Researcher: The target is a GNAT family acetyltransferase from Bacillales.

Target sequence: MDSIHFEEITEETLYIVIEIINSNPEYIQLEHGKERRTLEEVKEDLLNGKTKSLFIKFDDTYIGIIDYLLLNEKDQCPWLGLLMIHADYQGFGFGRQAYFIFEKEMVEKGLRVLRIGVLKENHTAQRFWRSVGFEYFKTARSNHSNEVDCFEKKLKN

Starting binder: DDPDLFLRFRRRSAAFFANGDDDRRARYRRMRRVARRNRREMNGDDRREFRRADEDDFRALLLEFLKKFHNRRWRRLRARQ

Predicted complex (target, then binder):
Amino acid sequence: MDSIHFEEITEETLYIVIEIINSNPEYIQLEHGKERRTLEEVKEDLLNGKTKSLFIKFDDTYIGIIDYLLLNEKDQCPWLGLLMIHADYQGFGFGRQAYFIFEKEMVEKGLRVLRIGVLKENHTAQRFWRSVGFEYFKTARSNHSNEVDCFEKKLKN
Amino acid sequence: DDPDLFLRFRRRSAAFFANGDDDRRARYRRMRRVARRNRREMNGDDRREFRRADEDDFRALLLEFLKKFHNRRWRRLRARQ
């Protein structure tokens, strides 16, 4: 069907990541209190040595990013930290497609659960993550004083 | 502040897309806004095809345009770094 797949983000491709992130100024405002992110900020977030960062590709075109942690030592769970679609590619169903392809890869790695944090004020993301089967389990505070709702999904073969 | 706790919650899933809950008309209006936002990058053939397209054809045409535009843009930006 559609050819959604992933490619590792590297320092040499960060310039594309910047374009994807800065295409979503409303999200940046919600999380960081500003409209744009710098190369240095993005490098620290995505090439940190602890999480894994991937482009979402449709055919040969970069349309989004995923960042995830295979094992958070605080709760012994994997966490999906970011799924973002470039603004021009929103509304085509790519976010949902990318999530389920990612989920399949996590199941193939043997993962039985997946956790996410969603900003309480990000109502679109709240609806999206519930629609793909995530269930609320607690609220936590981010370092920008924003509340984050935490969700969990049990993964099945 | 605990750096490991901060990393645990720092990256929130915040994909902004209006595709899961929108009805068909809302999705079409969004696609037309995307096309308008990118109109300056369209040539005359693209603009003619978009004007002639029905709702279903519009989606396919817009995707083909966006793929060509963004792939060209990223090649150009790589050459500048």

Modeller: All structures and outcomes here are model predictions, untested by experiment.

Researcher: The first trial puts tyrosine in place of the binder's loop residue Phe16, isoleucine in place of Arg27 (helix 2) and tyrosine in place of Leu66 (helix 4). On the target, these touch Asn24, Glu26, Tyr27 and Gln90; Gly91, faintly; and Asp88, Tyr89 and Phe92. Is tighter binding predicted?

Modeller: No, much weaker, so the starting design remains the template for further substitutions. The binder shifts, Tyr16 moves to target Thr124, and Tyr66 loses target Phe92. Disturbed packing around that ring may contribute.

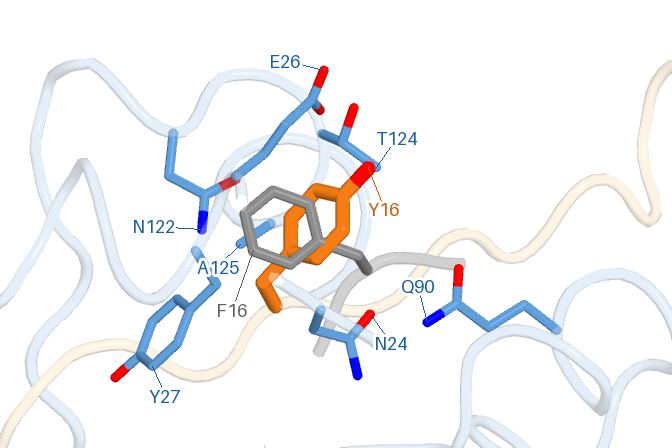
Tyrosine in place of Phe16 near target Asn24, Tyr27 and Thr124, with the old side chain gray, the new one orange and target residues blue. Each close-up shows one of several predicted models, with close polar atoms joined by dashes; the description keeps to bonds found in a majority of the models.

Researcher: Next, alanine replaces Leu5 (helix 1), which grazes target Lys74. In helix 4, glutamine replaces Arg59, hydrogen-bonded to target Phe92's backbone, and arginine replaces His70, bonded to target Asp88 and Tyr89. What is the predicted consequence?

Modeller: Greatly reduced binding; the template stays. Arg70 forms a salt bridge with target Asp88, but the hydrogen bonds to Tyr89 and Phe92 disappear, perhaps outweighing it.

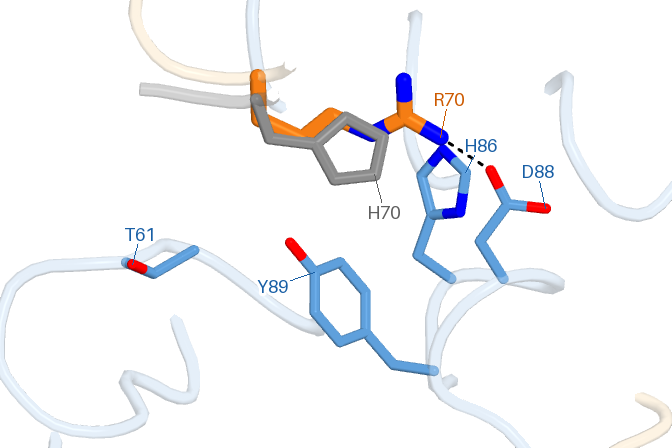
Arginine in place of His70, with target His86, Asp88 and Tyr89.

Researcher: Take methionine for Leu7, leucine for Phe17 and Val34, and tyrosine for Asn71. Leu7 has no partner, loop residue Phe17 packs against target Leu83, Ile85, Gly95 and Phe128, Val34 meets target Asp88, and Asn71 hydrogen-bonds to target Thr61. Favourable or unfavourable?

Modeller: Strongly unfavourable in the prediction, so nothing is kept. Leu17 only skims the target and Tyr71 finds no partner. Binder Asn38 also loses its bond to target Asp88, so the cost may be spread out.

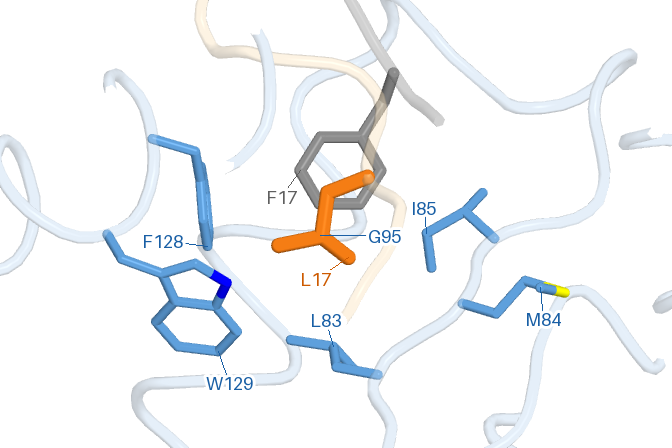
Leucine in place of Phe17, overlaid near target Leu83, Ile85 and Phe128.

Researcher: Now proline replaces Arg12, alanine Phe17, tyrosine Trp74 and arginine Leu77. Loop residue Arg12 lies against target Gly117 to Leu119. In helix 4, Trp74 touches target Tyr15, Ile16 and Tyr62, and Leu77 touches Tyr15 and Glu19. Is this modelled as tighter?

Modeller: No, far less tight; the template holds. Pro12, Ala17 and Arg77 make no lasting contact, Tyr74 reaches only target Glu19, and the binder shifts. Two separate regions probably loosen together.

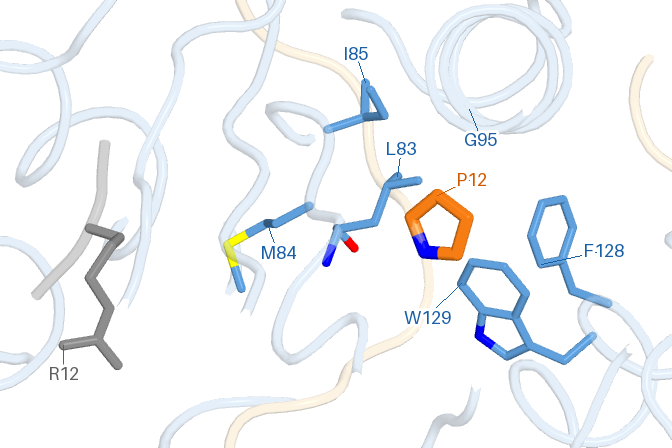
Proline in place of Arg12, overlaid, with target Leu83, Met84 and Trp129.

Researcher: What is expected from isoleucine in place of Ala15, tyrosine in place of Asn71 and methionine in place of Gln81? Loop residue Ala15 pairs backbones with target Leu83, and terminal Gln81 touches target Tyr15.

Modeller: Reduced predicted binding, so these are dropped. Met81 keeps its contact, but Ile15 trades the backbone bond for packing against target Tyr27 and Met84. Tyr71 again lacks a partner and may suit this polar spot poorly.

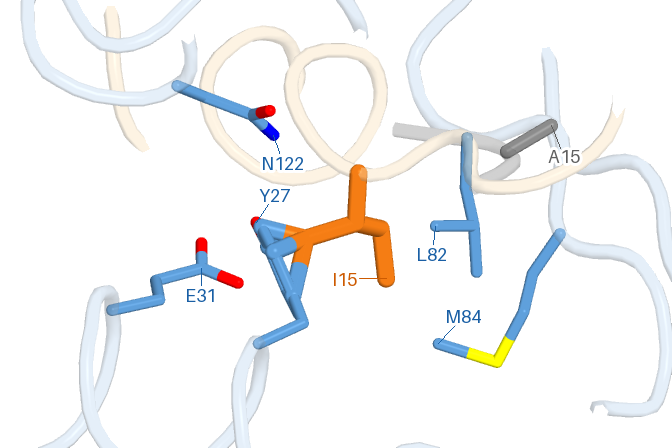
Isoleucine in place of Ala15, overlaid near target Tyr27 and Met84.

Researcher: Consider tyrosine for both Phe6 and Arg11 in helix 1, glycine for Asn71 and leucine for Arg73. Phe6 has no steady partner, while the arginines form salt bridges with target Asp67 and Glu19, respectively. Favourable?

Modeller: It looks neutral in the model, and the template stays. Tyr11 packs against target Trp79 and Leu73 against Glu19. Both bridges and the Thr61 bond go, suggesting none is indispensable.

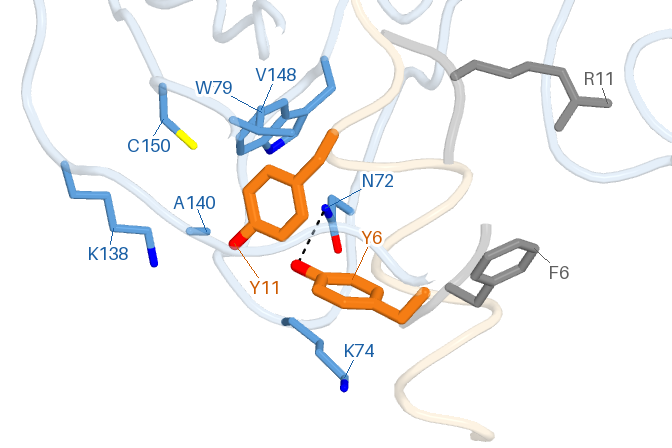
Tyrosines in place of Arg11 and Phe6, overlaid near target Asn72 and Trp79.

Researcher: Next come histidine for Arg30, glutamine for Asn38, histidine for Leu62 and glycine for Arg73. In helix 2, Arg30 and Asn38 hydrogen-bond to target Gln90 and Asp88; in helix 4, Leu62 packs against target Phe92. Is binding predicted to tighten?

Modeller: No, it is predicted to weaken sharply, and the template stands. The binder cannot be placed reliably, so contacts offer no explanation. A polar ring beside target Phe92 is one possible liability.

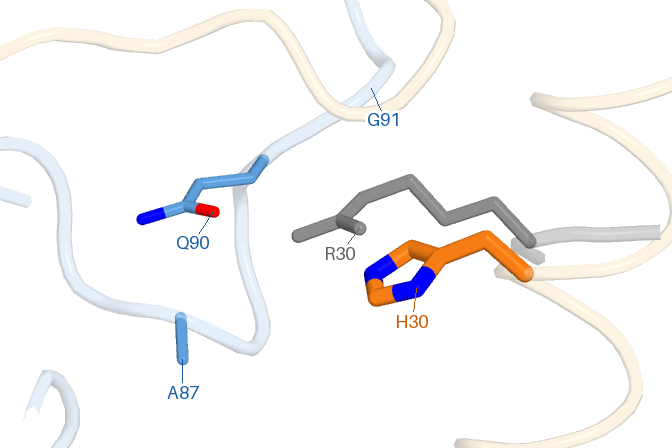
Histidine in place of Arg30, with target Ala87, Gln90 and Gly91.

Researcher: What about glycine for Arg8, arginine for Phe9, and alanine for Phe17 and Arg52? Phe9, in helix 1, rests on target Trp79; neither old arginine has a steady partner.

Modeller: Predicted binding is essentially unaltered, as is the template. Arg9 makes only glancing contacts, while Ala17 still touches target Gly95 and Phe128. Phe17's ring therefore seems dispensable, despite the earlier setbacks.

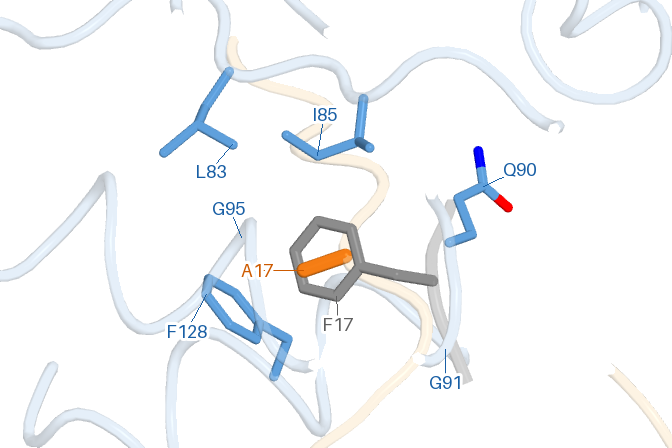
Alanine in place of Phe17, with target Leu83, Gly95 and Phe128.

Researcher: Now aspartate replaces Pro3, which has no partner, glutamine replaces Arg30, beside target Gln90, and arginine replaces Trp74, against target Tyr15, Ile16 and Tyr62. Favourable or unfavourable?

Modeller: Favourable, by prediction; this becomes the template. Arg74 preserves those contacts and adds a salt bridge to target Glu19 and a hydrogen bond to Tyr62's backbone. A long, positively tipped side chain plausibly suits this greasy patch with an acidic edge. Gln30, now against target Gly91, and Asp3, grazing target Lys74, may share the credit.

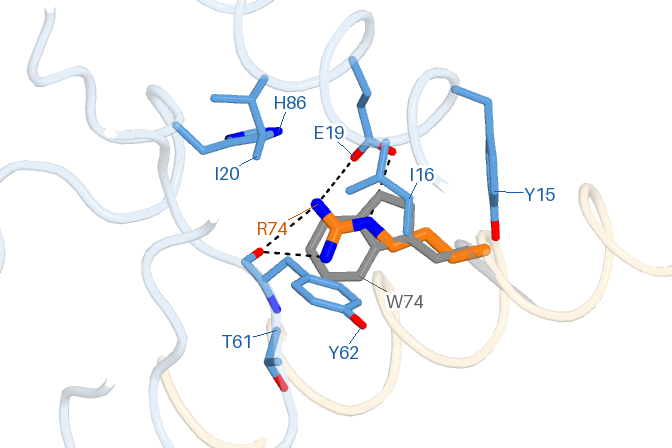
Arginine in place of Trp74, with target Tyr15, Ile16, Glu19 and Tyr62.

Researcher: On that template, tyrosine replaces Asp3 and Arg27, and tryptophan replaces Met31. The latter two, in helix 2, touch target Gly91 and Phe92. Is this predicted to bind more tightly?

Modeller: No, about as tightly, so it isn't adopted. Tyr3 reaches target Asp75 and Lys138, and Trp31 hydrogen-bonds to Gly91's backbone. The binder shifts, and Arg12 loses a bridge to target Asp67, possibly cancelling the gains.

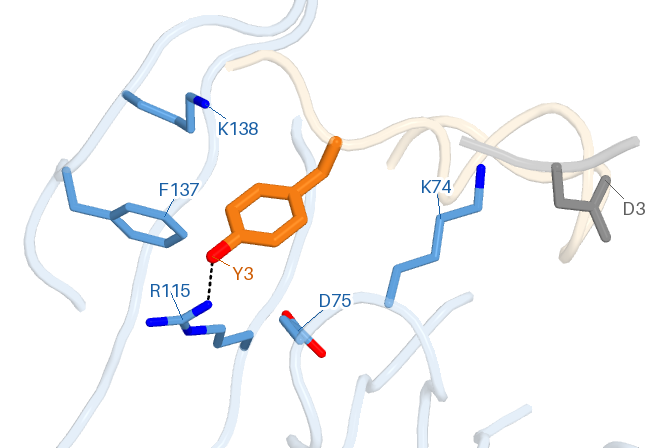
Tyrosine in place of Asp3, overlaid near target Lys74, Asp75 and Lys138.

Researcher: What follows from leucine for Phe6, phenylalanine for Arg11 and isoleucine for Ala18? Here Phe6 packs around target Trp79, Arg11 sits by target His32 and the like-charged Arg37, and Ala18 brushes target Thr124.

Modeller: Much the same predicted binding; the template stays. Leu6 and Phe11 both touch target Trp79, and Ile18 has no partner. This region apparently accepts several hydrophobic arrangements.

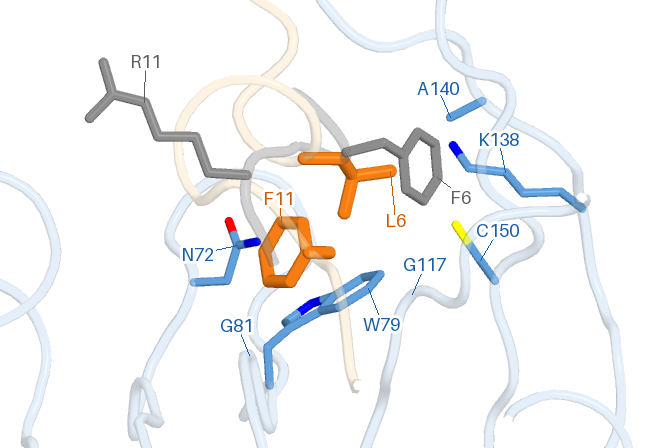
Phenylalanine in place of Arg11 and leucine in place of Phe6, overlaid near target Trp79 and Gly117.

Researcher: Suppose glutamate replaces Arg11, arginine replaces Phe17, now against target Gln90, and valine replaces Arg78, against target Tyr15. Favourable?

Modeller: Unfavourable in the model, so we keep the template. Val78 retains its contact, Arg17 makes only faint ones, and Glu11 moves to target Ser142 as the binder shifts. Negative charge may sit poorly near the target's acidic residues.

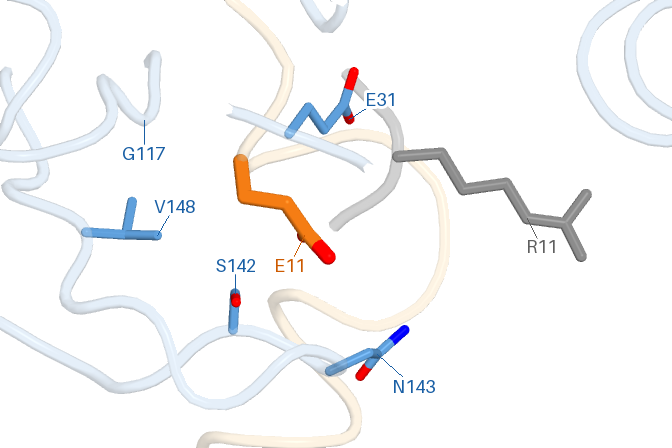
Glutamate in place of Arg11, overlaid near target Glu31 and Ser142.

Researcher: Take serine for Asp1, alanine for Arg12 and Phe16, and valine for Ala15. Asp1 grazes target Lys74, Arg12 bridges to target Asp67, and residues 15 and 16 pair backbones with target Leu83. Is tighter binding expected?

Modeller: No, predicted binding is level, leaving the template in place. The bridge and Leu83 bonds go, but Ala12 pairs backbones with target Gly81, and Val15 packs against target Asn24 and Tyr27. The loop seems able to resettle.

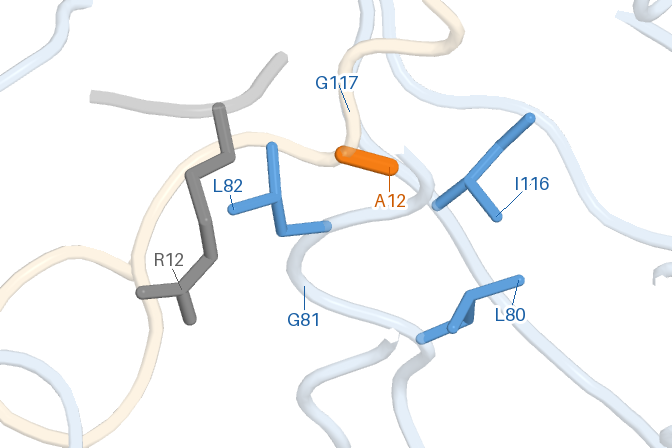
Alanine in place of Arg12, overlaid near target Gly81, Ile116 and Gly117.

Researcher: Next, leucine replaces Arg8, near target Lys50; histidine replaces partnerless Asn19; tyrosine replaces Leu63; and aspartate replaces Arg74. Leu63, in helix 4, nestles among target Phe58, Tyr89, Phe92 and Phe94. What is the predicted effect?

Modeller: Greatly reduced binding; nothing carries forward. Tyr63 keeps the same neighbours and His19 bonds to target Gly91's backbone, but Asp74 loses the Glu19 bridge and most of its packing. A short acid probably mismatches that site.

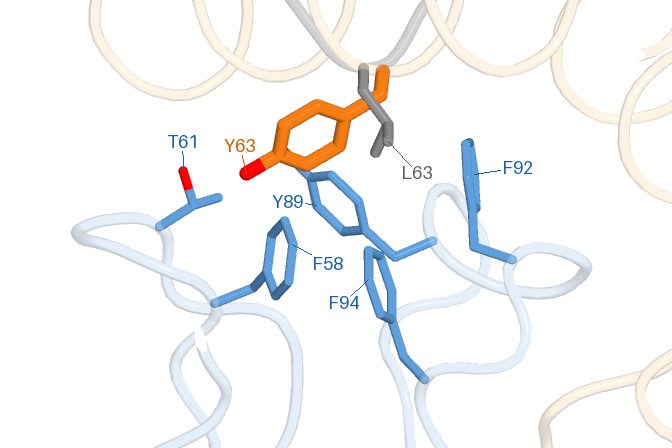
Tyrosine in place of Leu63, among target Phe58, Tyr89, Phe92 and Phe94.

Researcher: Consider glutamine for Arg27 and Lys67, and leucine for Met31 and partnerless Arg80. Residues 27 and 31 touch target Gly91 and Phe92. Lys67, in helix 4, packs against target Phe58 and Thr61 and bridges to Asp59. Favourable or unfavourable?

Modeller: Predicted favourable, giving a new template. Gln67 exchanges its bridge for hydrogen bonds to target Thr61 and, through its backbone, Tyr89. Leu31 covers both Gly91 and Phe92, while Gln27 and Leu80 touch little or nothing. A closer fit around these aromatics may explain it, though no substitution is isolated.

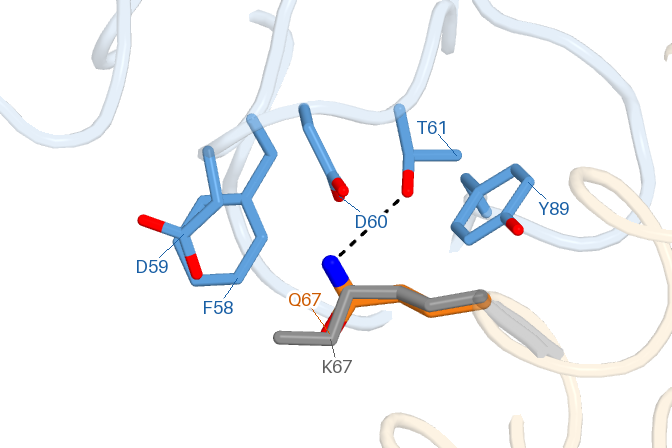
Glutamine in place of Lys67, with target Phe58, Asp59, Thr61 and Tyr89.

Researcher: Now tyrosine replaces Phe9, glutamate Arg11, leucine Asp21 and glutamine Leu63. Here Phe9 packs among target Tyr68, Leu69 and Trp79, Arg11 hydrogen-bonds to target His144, and Asp21 skims target Arg96. Is this modelled as tighter?

Modeller: No, far weaker; the template holds. Tyr9 adds hydrogen bonds, but Glu11 loses its partners and Gln63 keeps only Phe58 of the four target aromatics. That cluster probably prefers a nonpolar side chain.

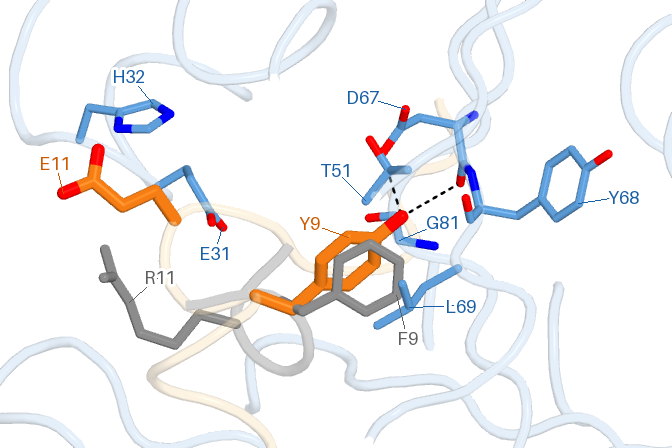
Tyrosine in place of Phe9 and glutamate in place of Arg11, with target Glu31, Asp67 and Tyr68.

Researcher: What about isoleucine for Ala14, valine for Ala15, tyrosine for Phe16 and aspartate for Gln67? The three loop residues lie by target Leu83, and Gln67 bonds to target Thr61.

Modeller: Predicted binding falls steeply, so none is kept. The binder shifts; Ile14 and Tyr16 reach target Trp129 and Phe128, but Asp67 loses its contacts, perhaps repelled by target Asp59 and Asp60. Valine at 15 was tolerated earlier, whereas tyrosine at 16 again accompanies a large loss.

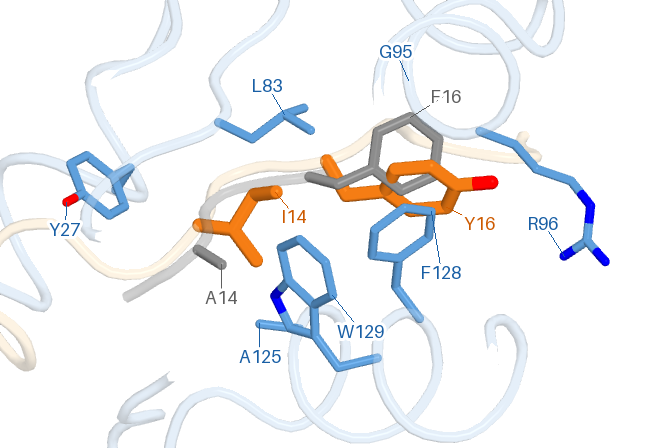
Tyrosine in place of Phe16 and isoleucine in place of Ala14, with target Leu83, Phe128 and Trp129.

Researcher: Take glycine for Arg10, valine for Phe16 and alanine for Phe17. Arg10 rests on target Trp79, while the rings only brush the target near Leu83 and Gln90. Favourable?

Modeller: Neither; the prediction is neutral and the template stays. Val16 packs against target Leu83 and Phe128, and Ala17 against Gln90, so smaller residues seem sufficient here.

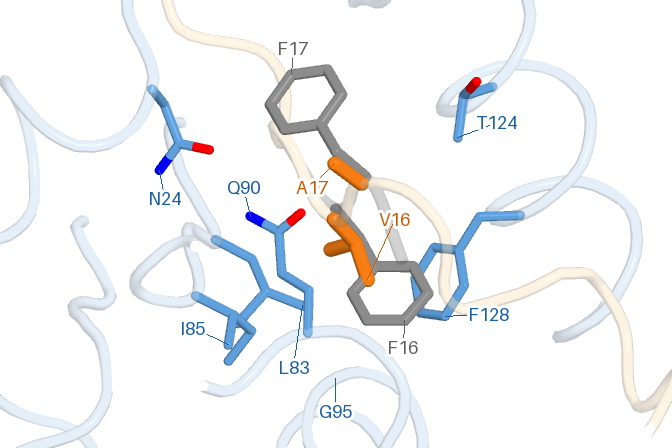
Valine in place of Phe16 and alanine in place of Phe17, with target Leu83, Gln90 and Phe128.

Researcher: Which design is best overall?

Modeller: The current template, carrying Asp3, Gln27, Gln30, Leu31, Gln67, Arg74 and Leu80. It is predicted to bind better than the starting design, with a confidently modelled interface.

Final binder: DDDDLFLRFRRRSAAFFANGDDDRRAQYRQLRRVARRNRREMNGDDRREFRRADEDDFRALLLEFLQKFHNRRRRRLRALQ

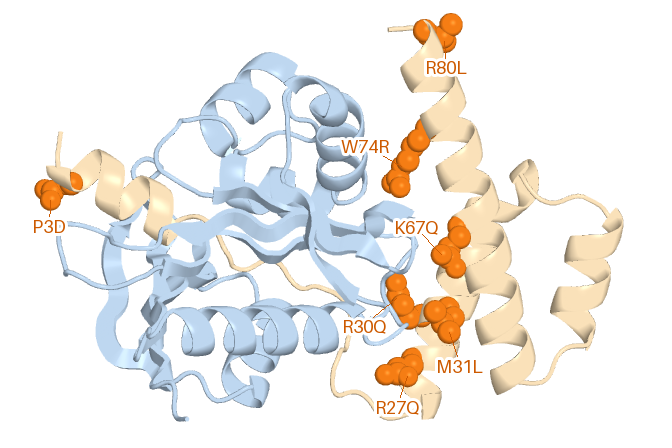
The whole final complex, with the target pale blue, the binder pale orange and side chains that differ from the start as orange spheres.

Researcher: What does this target want from a binder?

Modeller: The predictions favour an interface carried by helix 4 and supported by helix 2, though grouped substitutions leave individual roles inferred. Binder leucines 31, 62, 63 and 66 cover the aromatic patch around target Phe92. Around it, polar binder residues supply bonds: Arg59 to Phe92's backbone, Arg37, Asn38 and His70 to Asp88, and Gln67 to Thr61. Position 74 suits a long, positive side chain that packs against target Ile16 and Tyr62 while reaching Glu19.

Helix 1 and the following loop look more forgiving, accepting smaller residues at 12, 16 and 17. The predictions argue against acids at binder positions 11, 67 and 74, tyrosine at 16 or 71, and polar or bulkier replacements for the helix 4 leucines.